# Antibody mutations at the surface of a DUF3006 protein

The surface covered by this antibody Fv spans strands, loops and a helical stretch of a bacterial DUF3006 domain-containing protein. It is rich in acidic side chains, interspersed with arginines and hydrophobic patches. All structures and mutational effects described here come from computation, not from experiment.

Target: MKKLPRIEVGYHAFARGAEEEFGAVRDVRPADKEIIVDVEDFGDVPVPLDAVEAVVEQKVIIDVSQLDEDVRQAIANAHRDEDYP

Starting design: VH: EVQLLESGGGVVQPGGSLRLSCAASGFVDPALGMNWVRQAPGRGLEWVSAIRGPLDKIYYADSVKGRFTISRDNSKNTLYLQMNSLRAEDTAVYYCAKDTEVRLTTFITQVMGYWGQGTLVTVSS VL: DIVMTQSPLSLPVTPGEPASISCRSSQSLVKLNGSSYLDWYLQKPGQSPQLLIYLASNRYSGVPDRFSGSGSGTDFTLKISRVEAEDVGVYYCMQSVGGTHTFGQGTRLEIK

Backbone model:
Amino acid sequence: MKKLPRIEVGYHAFARGAEEEFGAVRDVRPADKEIIVDVEDFGDVPVPLDAVEAVVEQKVIIDVSQLDEDVRQAIANAHRDEDYP
Amino acid sequence: EVQLLESGGGVVQPGGSLRLSCAASGFVDPALGMNWVRQAPGRGLEWVSAIRGPLDKIYYADSVKGRFTISRDNSKNTLYLQMNSLRAEDTAVYYCAKDTEVRLTTFITQVMGYWGQGTLVTVSS
Amino acid sequence: DIVMTQSPLSLPVTPGEPASISCRSSQSLVKLNGSSYLDWYLQKPGQSPQLLIYLASNRYSGVPDRFSGSGSGTDFTLKISRVEAEDVGVYYCMQSVGGTHTFGQGTRLEIK
Repeated sequence: MKKLPRIEVGYHAFARGAEEEFGAVRDVRPADKEIIVDVEDFGDVPVPLDAVEAVVEQKVIIDVSQLDEDVRQAIANAHRDEDYP
Repeated sequence: EVQLLESGGGVVQPGGSLRLSCAASGFVDPALGMNWVRQAPGRGLEWVSAIRGPLDKIYYADSVKGRFTISRDNSKNTLYLQMNSLRAEDTAVYYCAKDTEVRLTTFITQVMGYWGQGTLVTVSS
Repeated sequence: DIVMTQSPLSLPVTPGEPASISCRSSQSLVKLNGSSYLDWYLQKPGQSPQLLIYLASNRYSGVPDRFSGSGSGTDFTLKISRVEAEDVGVYYCMQSVGGTHTFGQGTRLEIK
């Protein structure tokens, strides 16, 4: 198992390379090897700790490829107003 | 098993204040929300306020914004409602309701699964 | 605010017969997870409310299977396949899609 820095409730959740969060950590469940992430407009999603790539500056960086398709679509929708000028 | 007991109701004049408490027995997960729901005599249910999640995000019905303040003390498993500037239309039985978690395939949600017995607030001249 | 409208407001029923209660919301209650955030509650005479159905169609723990919920989006129905005397009370739908919640006006189910 990878060792990660401590994850705390309230940390913002980001996909790799994203400039804006798609949600926030609502709960940390070490016994179940997961965190619960409030995903914008989708709901509270159990995210396996194995999908957390990094914990930096009160953020969790998540490998969204490990999440179900409907969750990935919700995360993509959270960023659809992101434009590069 | 969670049991909820409201207290602090009573008779108060318009413009007055009351503080309601809801004591929870048993384990209360601080990640789950707690709610106040009221019912005026002979009337239907009205959701009033909630405090949710371990960061205590707070929500109010428009009818009480600016007058009521919800809070909780997780070390005592107790929910509070501070009611100021009370009006006759605030007369109601006030219920405490605790969220519980339900798990679906790809997400979880919270539902008001536990309810107290209510405490009566009467705002009368 | 999301407005929740129930019909009928009064529902006299003969024991053993079915009952049906309608709830309509002013906005869609669907989140991106595909579920409609509509819950049903029963308040029996002299008692606190109790949860019956969550997410439109899921029976809460301990709720008899004669209760069923259906619908999605804005139009929802609660059905009781065979009304029993203990089912008397006021039924409320409630939207839970956002941070604030809103009840319908209630449907009083009474025995004829």

H: and L: mark the binder's heavy and light chains, each numbered sequentially, and unprefixed residues belong to the target. Each trial is built on the best design so far and compared with it.

## Trial 1: H:L55V/L:N33I

What follows from placing branched side chains in CDR-H2 and CDR-L1? The modelled interface deteriorates sharply. H:Leu55 rested against Val9 and Gly10, whereas the shorter valine only grazes His12 and Ala24. L:Ile33 lies against Phe42 and Asp70 but cannot make asparagine's hydrogen bond to the Phe42 backbone. The binder shifts, and L:Leu32 loses its backbone hydrogen bond with Asp41.

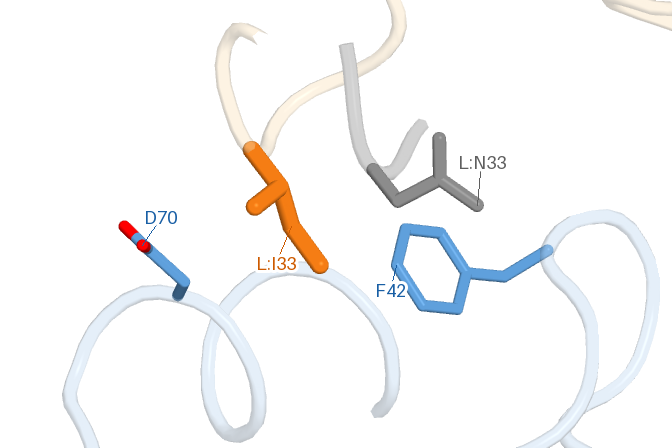
L:N33I near Phe42 and Asp70, with the old side chain gray, the new one orange and target residues blue. Here and below, any dashes link polar atoms that lie close in one sampled model; a bond that most other predictions lack is treated as absent in the text.

## Trial 2: H:L104M

How does methionine compare with leucine in CDR-H3? It is computed to be favorable and is carried forward. Neither side chain keeps a steady contact with the target, so the contacts do not explain the gain.

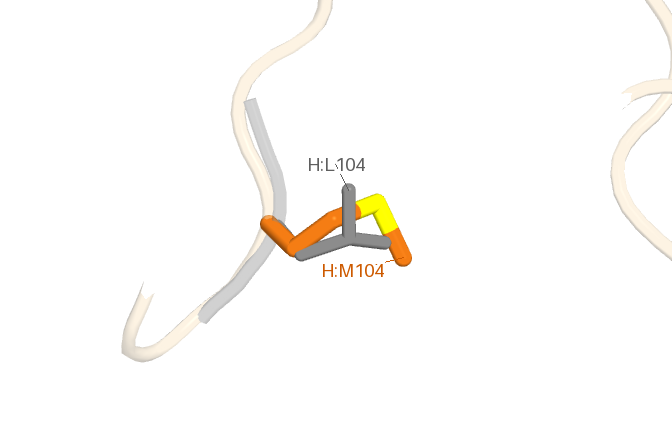
H:L104M, with no target residue close enough to draw.

## Trial 3: H:I108F/L:L32M

What happens with phenylalanine in CDR-H3 and methionine in CDR-L1? The pair is strongly disfavored by the calculation. Both positions keep their backbone hydrogen bonds, to Asp44 and Asp41 respectively. However, H:108 trades packing against Ile36 and Asp44 for Pro46, and L:32 slides from Asp41 and Phe42 toward Gln73. The binder moves and the H:Arg103–Glu34 salt bridge breaks, suggesting that at least one new shape fits poorly.

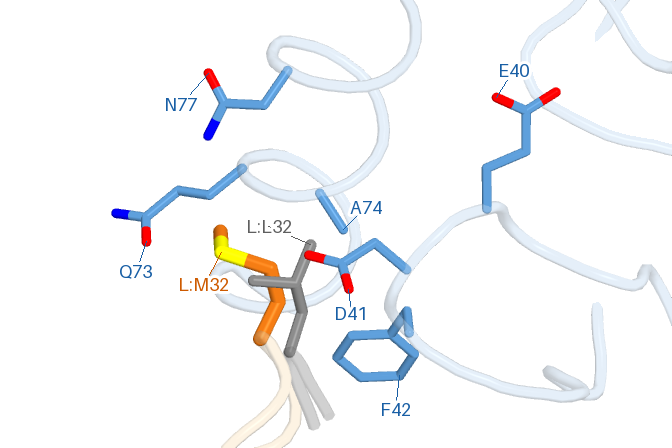
L:L32M beside Asp41, Phe42, Gln73 and Ala74.

## Trial 4: H:L55F/H:R103K

What does a ring in CDR-H2 do alongside lysine in CDR-H3? Together they are predicted to diminish binding greatly. H:Phe55 adds Gly10 to leucine's contact with Val9. H:Lys103 has no steady contact, giving up arginine's salt bridge to Glu34 and its packing against Pro46. That loss is the likelier cause: lysine keeps the charge but lacks the broad, flat guanidinium group.

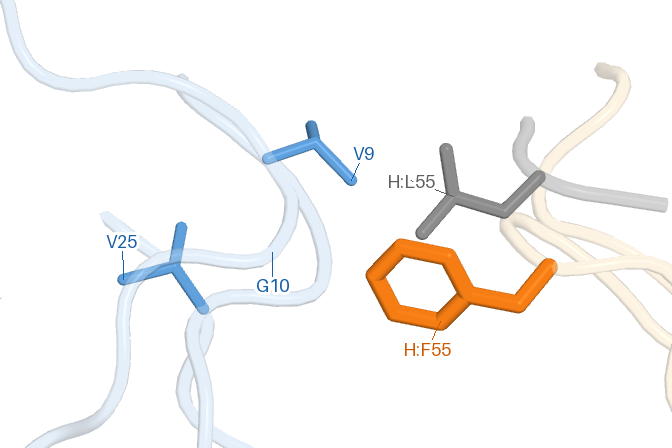
H:L55F beside Val9, Gly10 and Val25.

## Trial 5: H:F107Y/L:L32W

How do larger aromatics fare in CDR-H3 and CDR-L1? They are computed to be highly unfavorable. H:Tyr107 settles against Phe42, which phenylalanine only brushed, and H:Glu101 gains a salt bridge to Arg26. L:Trp32 keeps Asp41 and Phe42 but loses Ala74. Tryptophan may be too bulky here, though the contacts hardly account for so large a drop.

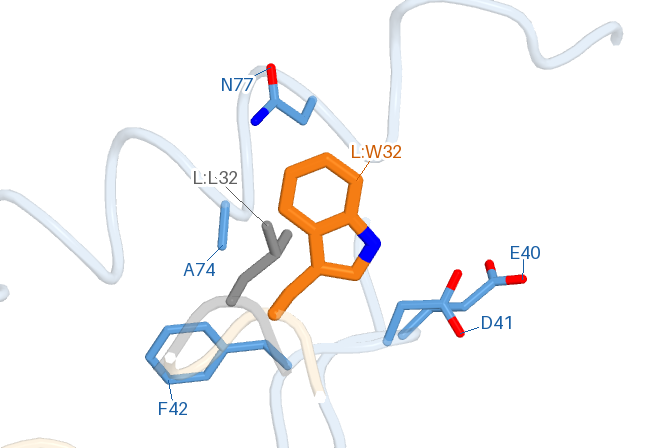
L:L32W near Asp41, Phe42 and Ala74.

## Trial 6: H:T106L/L:K31I

What comes of making a polar position hydrophobic in both CDR-H3 and CDR-L1? The modelled interface deteriorates. H:Leu106 extends threonine's packing against Asp68 to Phe42 and Asp70, and L:Ile31 presses against Asp41 and Phe42, which lysine only skimmed. Removing a positive charge near acidic Asp41 may outweigh the added contact.

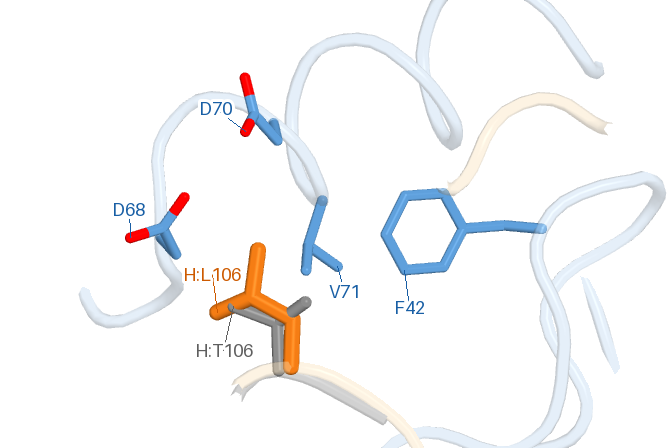
H:T106L among Phe42, Asp68, Asp70 and Val71.

## Trial 7: H:P54Q/H:E101W

What is the effect of glutamine in CDR-H2 with tryptophan in CDR-H3? It is predicted to be severely deleterious. H:Gln54 keeps proline's contact with Val9 and adds a hydrogen bond to Asp27. H:Trp101 forfeits glutamate's salt bridge to Arg29 and makes only glancing contacts, while H:Arg103 leaves Pro46. The missing charge pair is a plausible cause, although losing proline's rigidity could contribute.

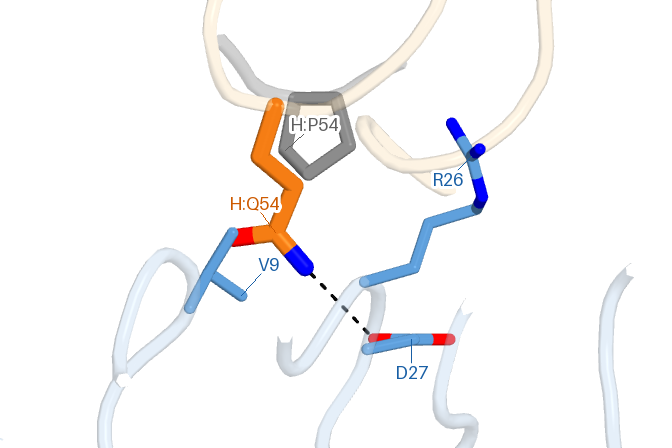
H:P54Q beside Val9, Arg26 and Asp27.

## Trial 8: H:A31N

Does asparagine in CDR-H1 make a difference? It is predicted to be neutral and is not kept. Alanine scarcely reached Asp27, and asparagine forms a hydrogen bond with it. Such a bond may do little more than replace those both groups would make with water.

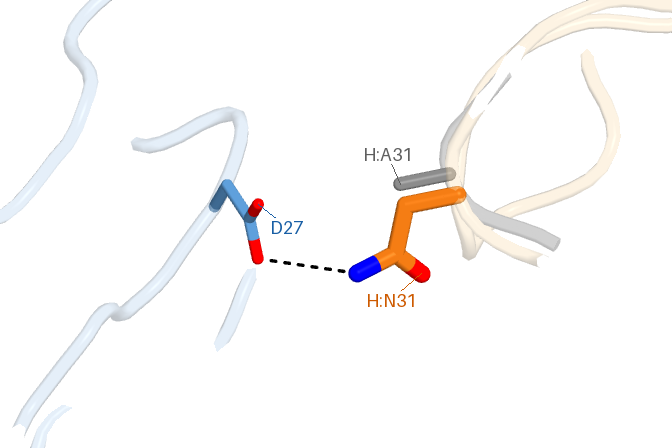
H:A31N next to Asp27.

## Trial 9: H:T109V

What changes when a CDR-H3 hydroxyl becomes a methyl group? The modelled interface is essentially unchanged, and threonine stays. The two side chains are similar in shape, and neither engages the target steadily.

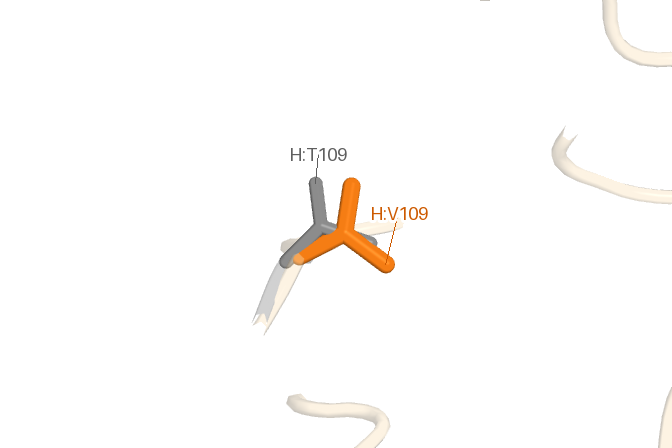
H:T109V, with no target residue near enough to show.

## Trial 10: H:L55F/H:T106L

How do these CDR-H2 and CDR-H3 mutations behave when paired with each other? They are predicted to boost binding, and both are carried forward. H:Phe55 covers Gly10 as well as Val9, while H:Leu106 adds Phe42 to the Asp68 contact. Each plausibly buries more nonpolar surface, though their shares cannot be separated. The result points to their earlier partners, H:R103K and L:K31I, as the likely liabilities in trials 4 and 6.

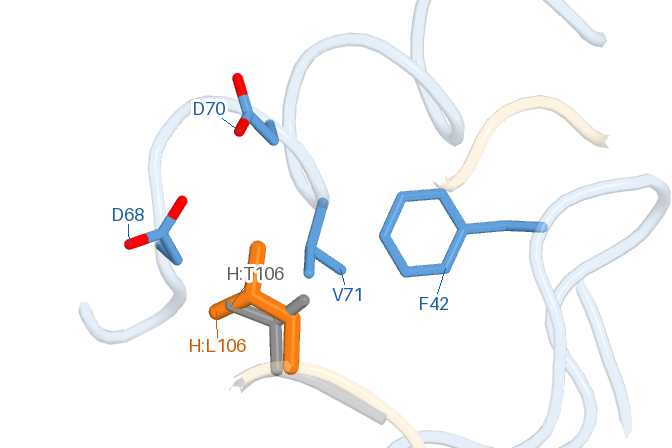
H:T106L with Phe42, Asp68, Asp70 and Val71.

## Trial 11: H:A31Y/H:V111L

What do tyrosine in CDR-H1 and leucine in CDR-H3 bring? The calculation favors the pair, which joins the best design so far. Where alanine just brushed Arg26, H:Tyr31 lies against Arg26 and Asp27 and hydrogen bonds to Asp44. A broad ring with a polar tip suits such a charged patch. H:111 has no steady contact before or after, but an indirect contribution remains possible.

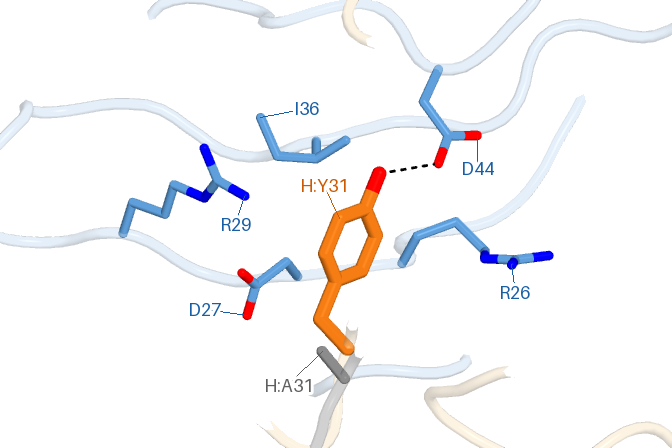
H:A31Y among Arg26, Asp27, Arg29, Ile36 and Asp44.

## Trial 12: L:L32W/L:N33Y

How does CDR-L1 respond to adjacent aromatics? The change is computed to be very unfavorable. The rings contact Phe42 and Asp70, and L:Tyr33 hydrogen bonds to Asp68, but the loop's hydrogen bonds to the Asp41 and Phe42 backbone disappear. The binder repositions, separating H:Tyr31 from Asp27 and Asp44, and H:Phe55 from Val9. Bulk in this loop appears to disturb distant contacts too.

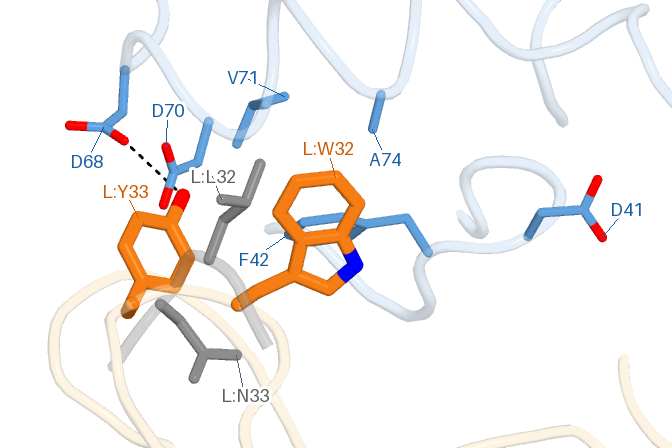
L:L32W/L:N33Y near Asp41, Phe42, Asp68 and Asp70, with the old binder laid onto the new pose.

## Trial 13: H:D29Y/H:L106G

What results from tyrosine in CDR-H1 and glycine in CDR-H3? The modelled interface deteriorates substantially. H:Tyr29 removes a negative charge near Asp27 but makes little contact. H:Gly106 has no side chain to replace leucine's packing against Phe42 and Asp68, and may loosen the loop. H:Tyr31 also loses Arg26, Asp27 and Asp44. Either mutation could be responsible.

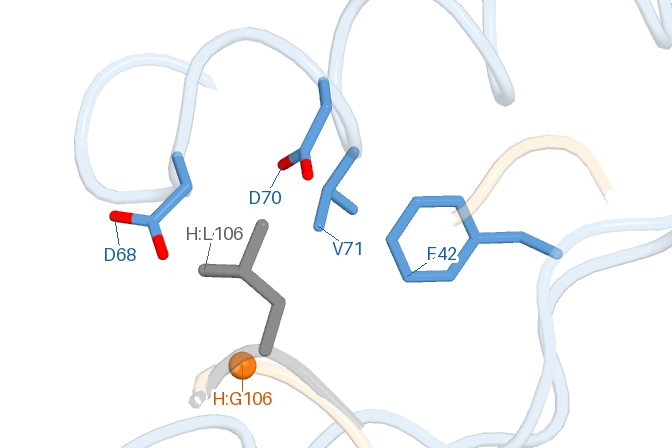
H:L106G near Phe42, Asp68, Asp70 and Val71.

## Trial 14: L:L32T

What does a smaller, polar residue do at this CDR-L1 position? The calculation shows no clear preference, so leucine stays. Threonine gives up Phe42 and Ala74, but retains the packing and backbone hydrogen bond with Asp41 and adds a side-chain bond to that residue's backbone. Polar contact apparently can offset the lost hydrophobic packing.

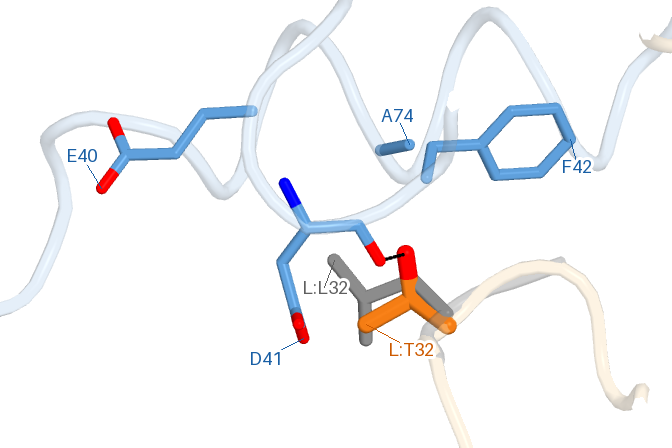
L:L32T beside Glu40, Asp41, Phe42 and Ala74.

## Trial 15: H:Y31A/H:L106T

What happens when these CDR-H1 and CDR-H3 positions return to their starting residues? The reversion is predicted to diminish binding. H:Ala31 only grazes Arg26, losing tyrosine's packing and its bond to Asp44. H:Thr106 still contacts Phe42 and Asp68, as leucine did. This suggests that the tyrosine matters, without isolating it.

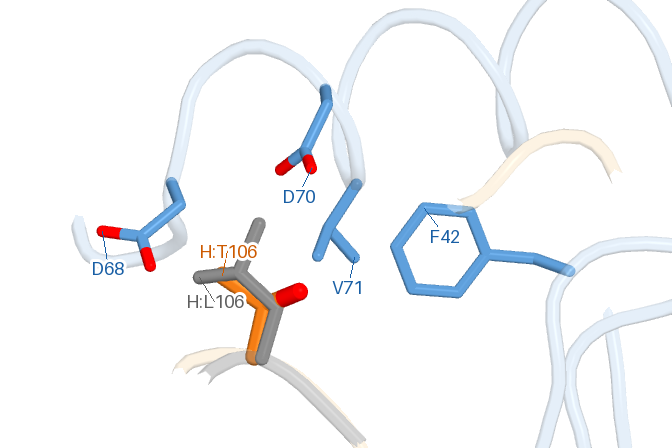
H:L106T near Phe42, Asp68, Asp70 and Val71.

## Trial 16: H:E101D

How does aspartate compare with glutamate in CDR-H3? It is predicted to be strongly deleterious. Glutamate formed a salt bridge with Arg29, while the variant cannot be placed on the target reliably, leaving its contacts unknown. Aspartate has the same charge but is one methylene shorter, so reach is probably important.

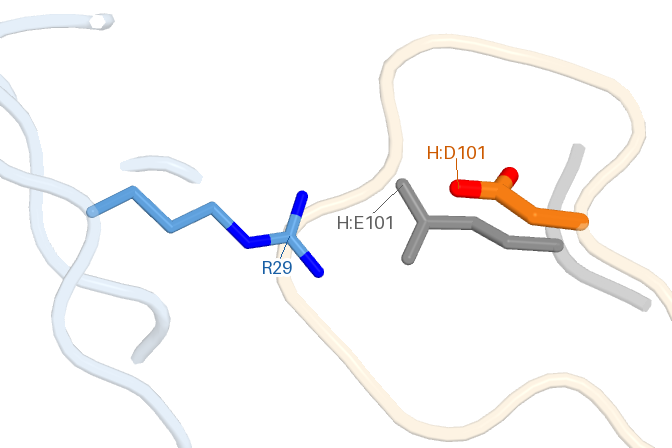
H:E101D near Arg29, with the variant laid onto the earlier design's pose.

## Trial 17: H:P54I/H:L106I

How does isoleucine fare in both CDR-H2 and CDR-H3? The pair is computed to be unfavorable. H:Ile54 keeps Val9 but loses proline's contact with Arg26. H:Ile106 retains Phe42 and Asp68 and adds Asp70. The lost Arg26 contact or altered loop geometry might explain the decline.

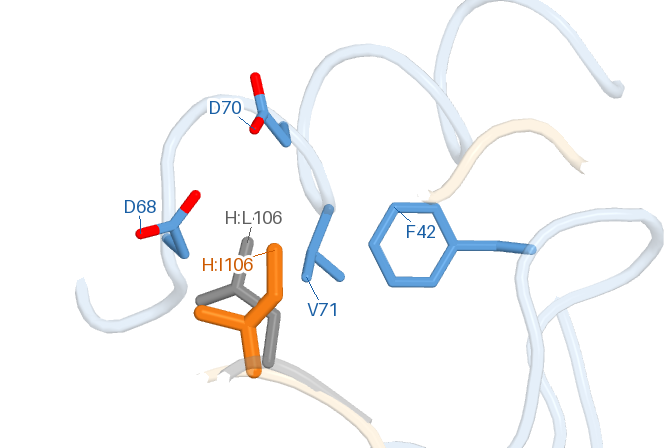
H:L106I among Phe42, Asp68, Asp70 and Val71.

## Trial 18: H:E101V/H:R103Q

What follows when opposite charges in CDR-H3 are both neutralized? The calculation heavily disfavors it. The salt bridges to Arg29 and Glu34 vanish: H:Val101 has no steady contact, and H:Gln103 only skims Pro46. Removing the like-charge proximity of H:Arg103 to Arg29 evidently does not compensate.

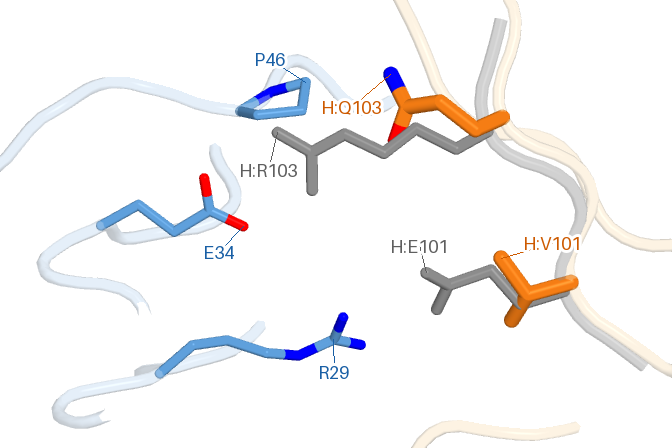
H:E101V/H:R103Q near Arg29, Glu34 and Pro46.

## The resulting design

The best design overall comes from trial 11 and carries H:A31Y/H:L55F/H:L104M/H:T106L/H:V111L. Its modelled interface is confident and greatly improved over the start.

Final design: VH: EVQLLESGGGVVQPGGSLRLSCAASGFVDPYLGMNWVRQAPGRGLEWVSAIRGPFDKIYYADSVKGRFTISRDNSKNTLYLQMNSLRAEDTAVYYCAKDTEVRMTLFITQLMGYWGQGTLVTVSS VL: DIVMTQSPLSLPVTPGEPASISCRSSQSLVKLNGSSYLDWYLQKPGQSPQLLIYLASNRYSGVPDRFSGSGSGTDFTLKISRVEAEDVGVYYCMQSVGGTHTFGQGTRLEIK

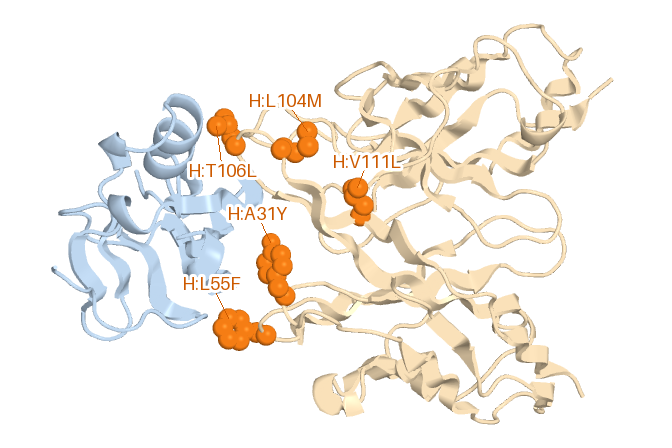
The final complex, with the target pale blue, the binder pale orange and side chains that differ from the start as orange spheres.

## What this target wants from a binder

The predictions favor long, charged side chains in CDR-H3: H:Glu101 for Arg29, and H:Arg103 for Glu34 and Pro46. Every variant altering either is strongly disfavored, even with charge preserved, although only H:E101D was tested alone.

Around them, the calculation favors tyrosine at H:31 across Arg26, Asp27 and Asp44, phenylalanine at H:55 over Val9 and Gly10, and leucine at H:106 against Phe42 and Asp68, each introduced as part of a pair. Methionine at H:104 is predicted to help without steady contact. The best design also retains H:Pro54 against Val9 and Arg26, and H:Ile108 against Ile36, with a backbone bond to Asp44.

In CDR-L1, the predictions favor compact residues that hydrogen bond to the backbone of Asp41 and Phe42: leucine or threonine at L:32 and asparagine at L:33. On the evidence of paired mutations, they argue against aromatic bulk at those positions, removing the charge of L:Lys31, and glycine at H:106. Above all, new contacts seldom appear to repay the loss of an existing salt bridge or backbone hydrogen bond.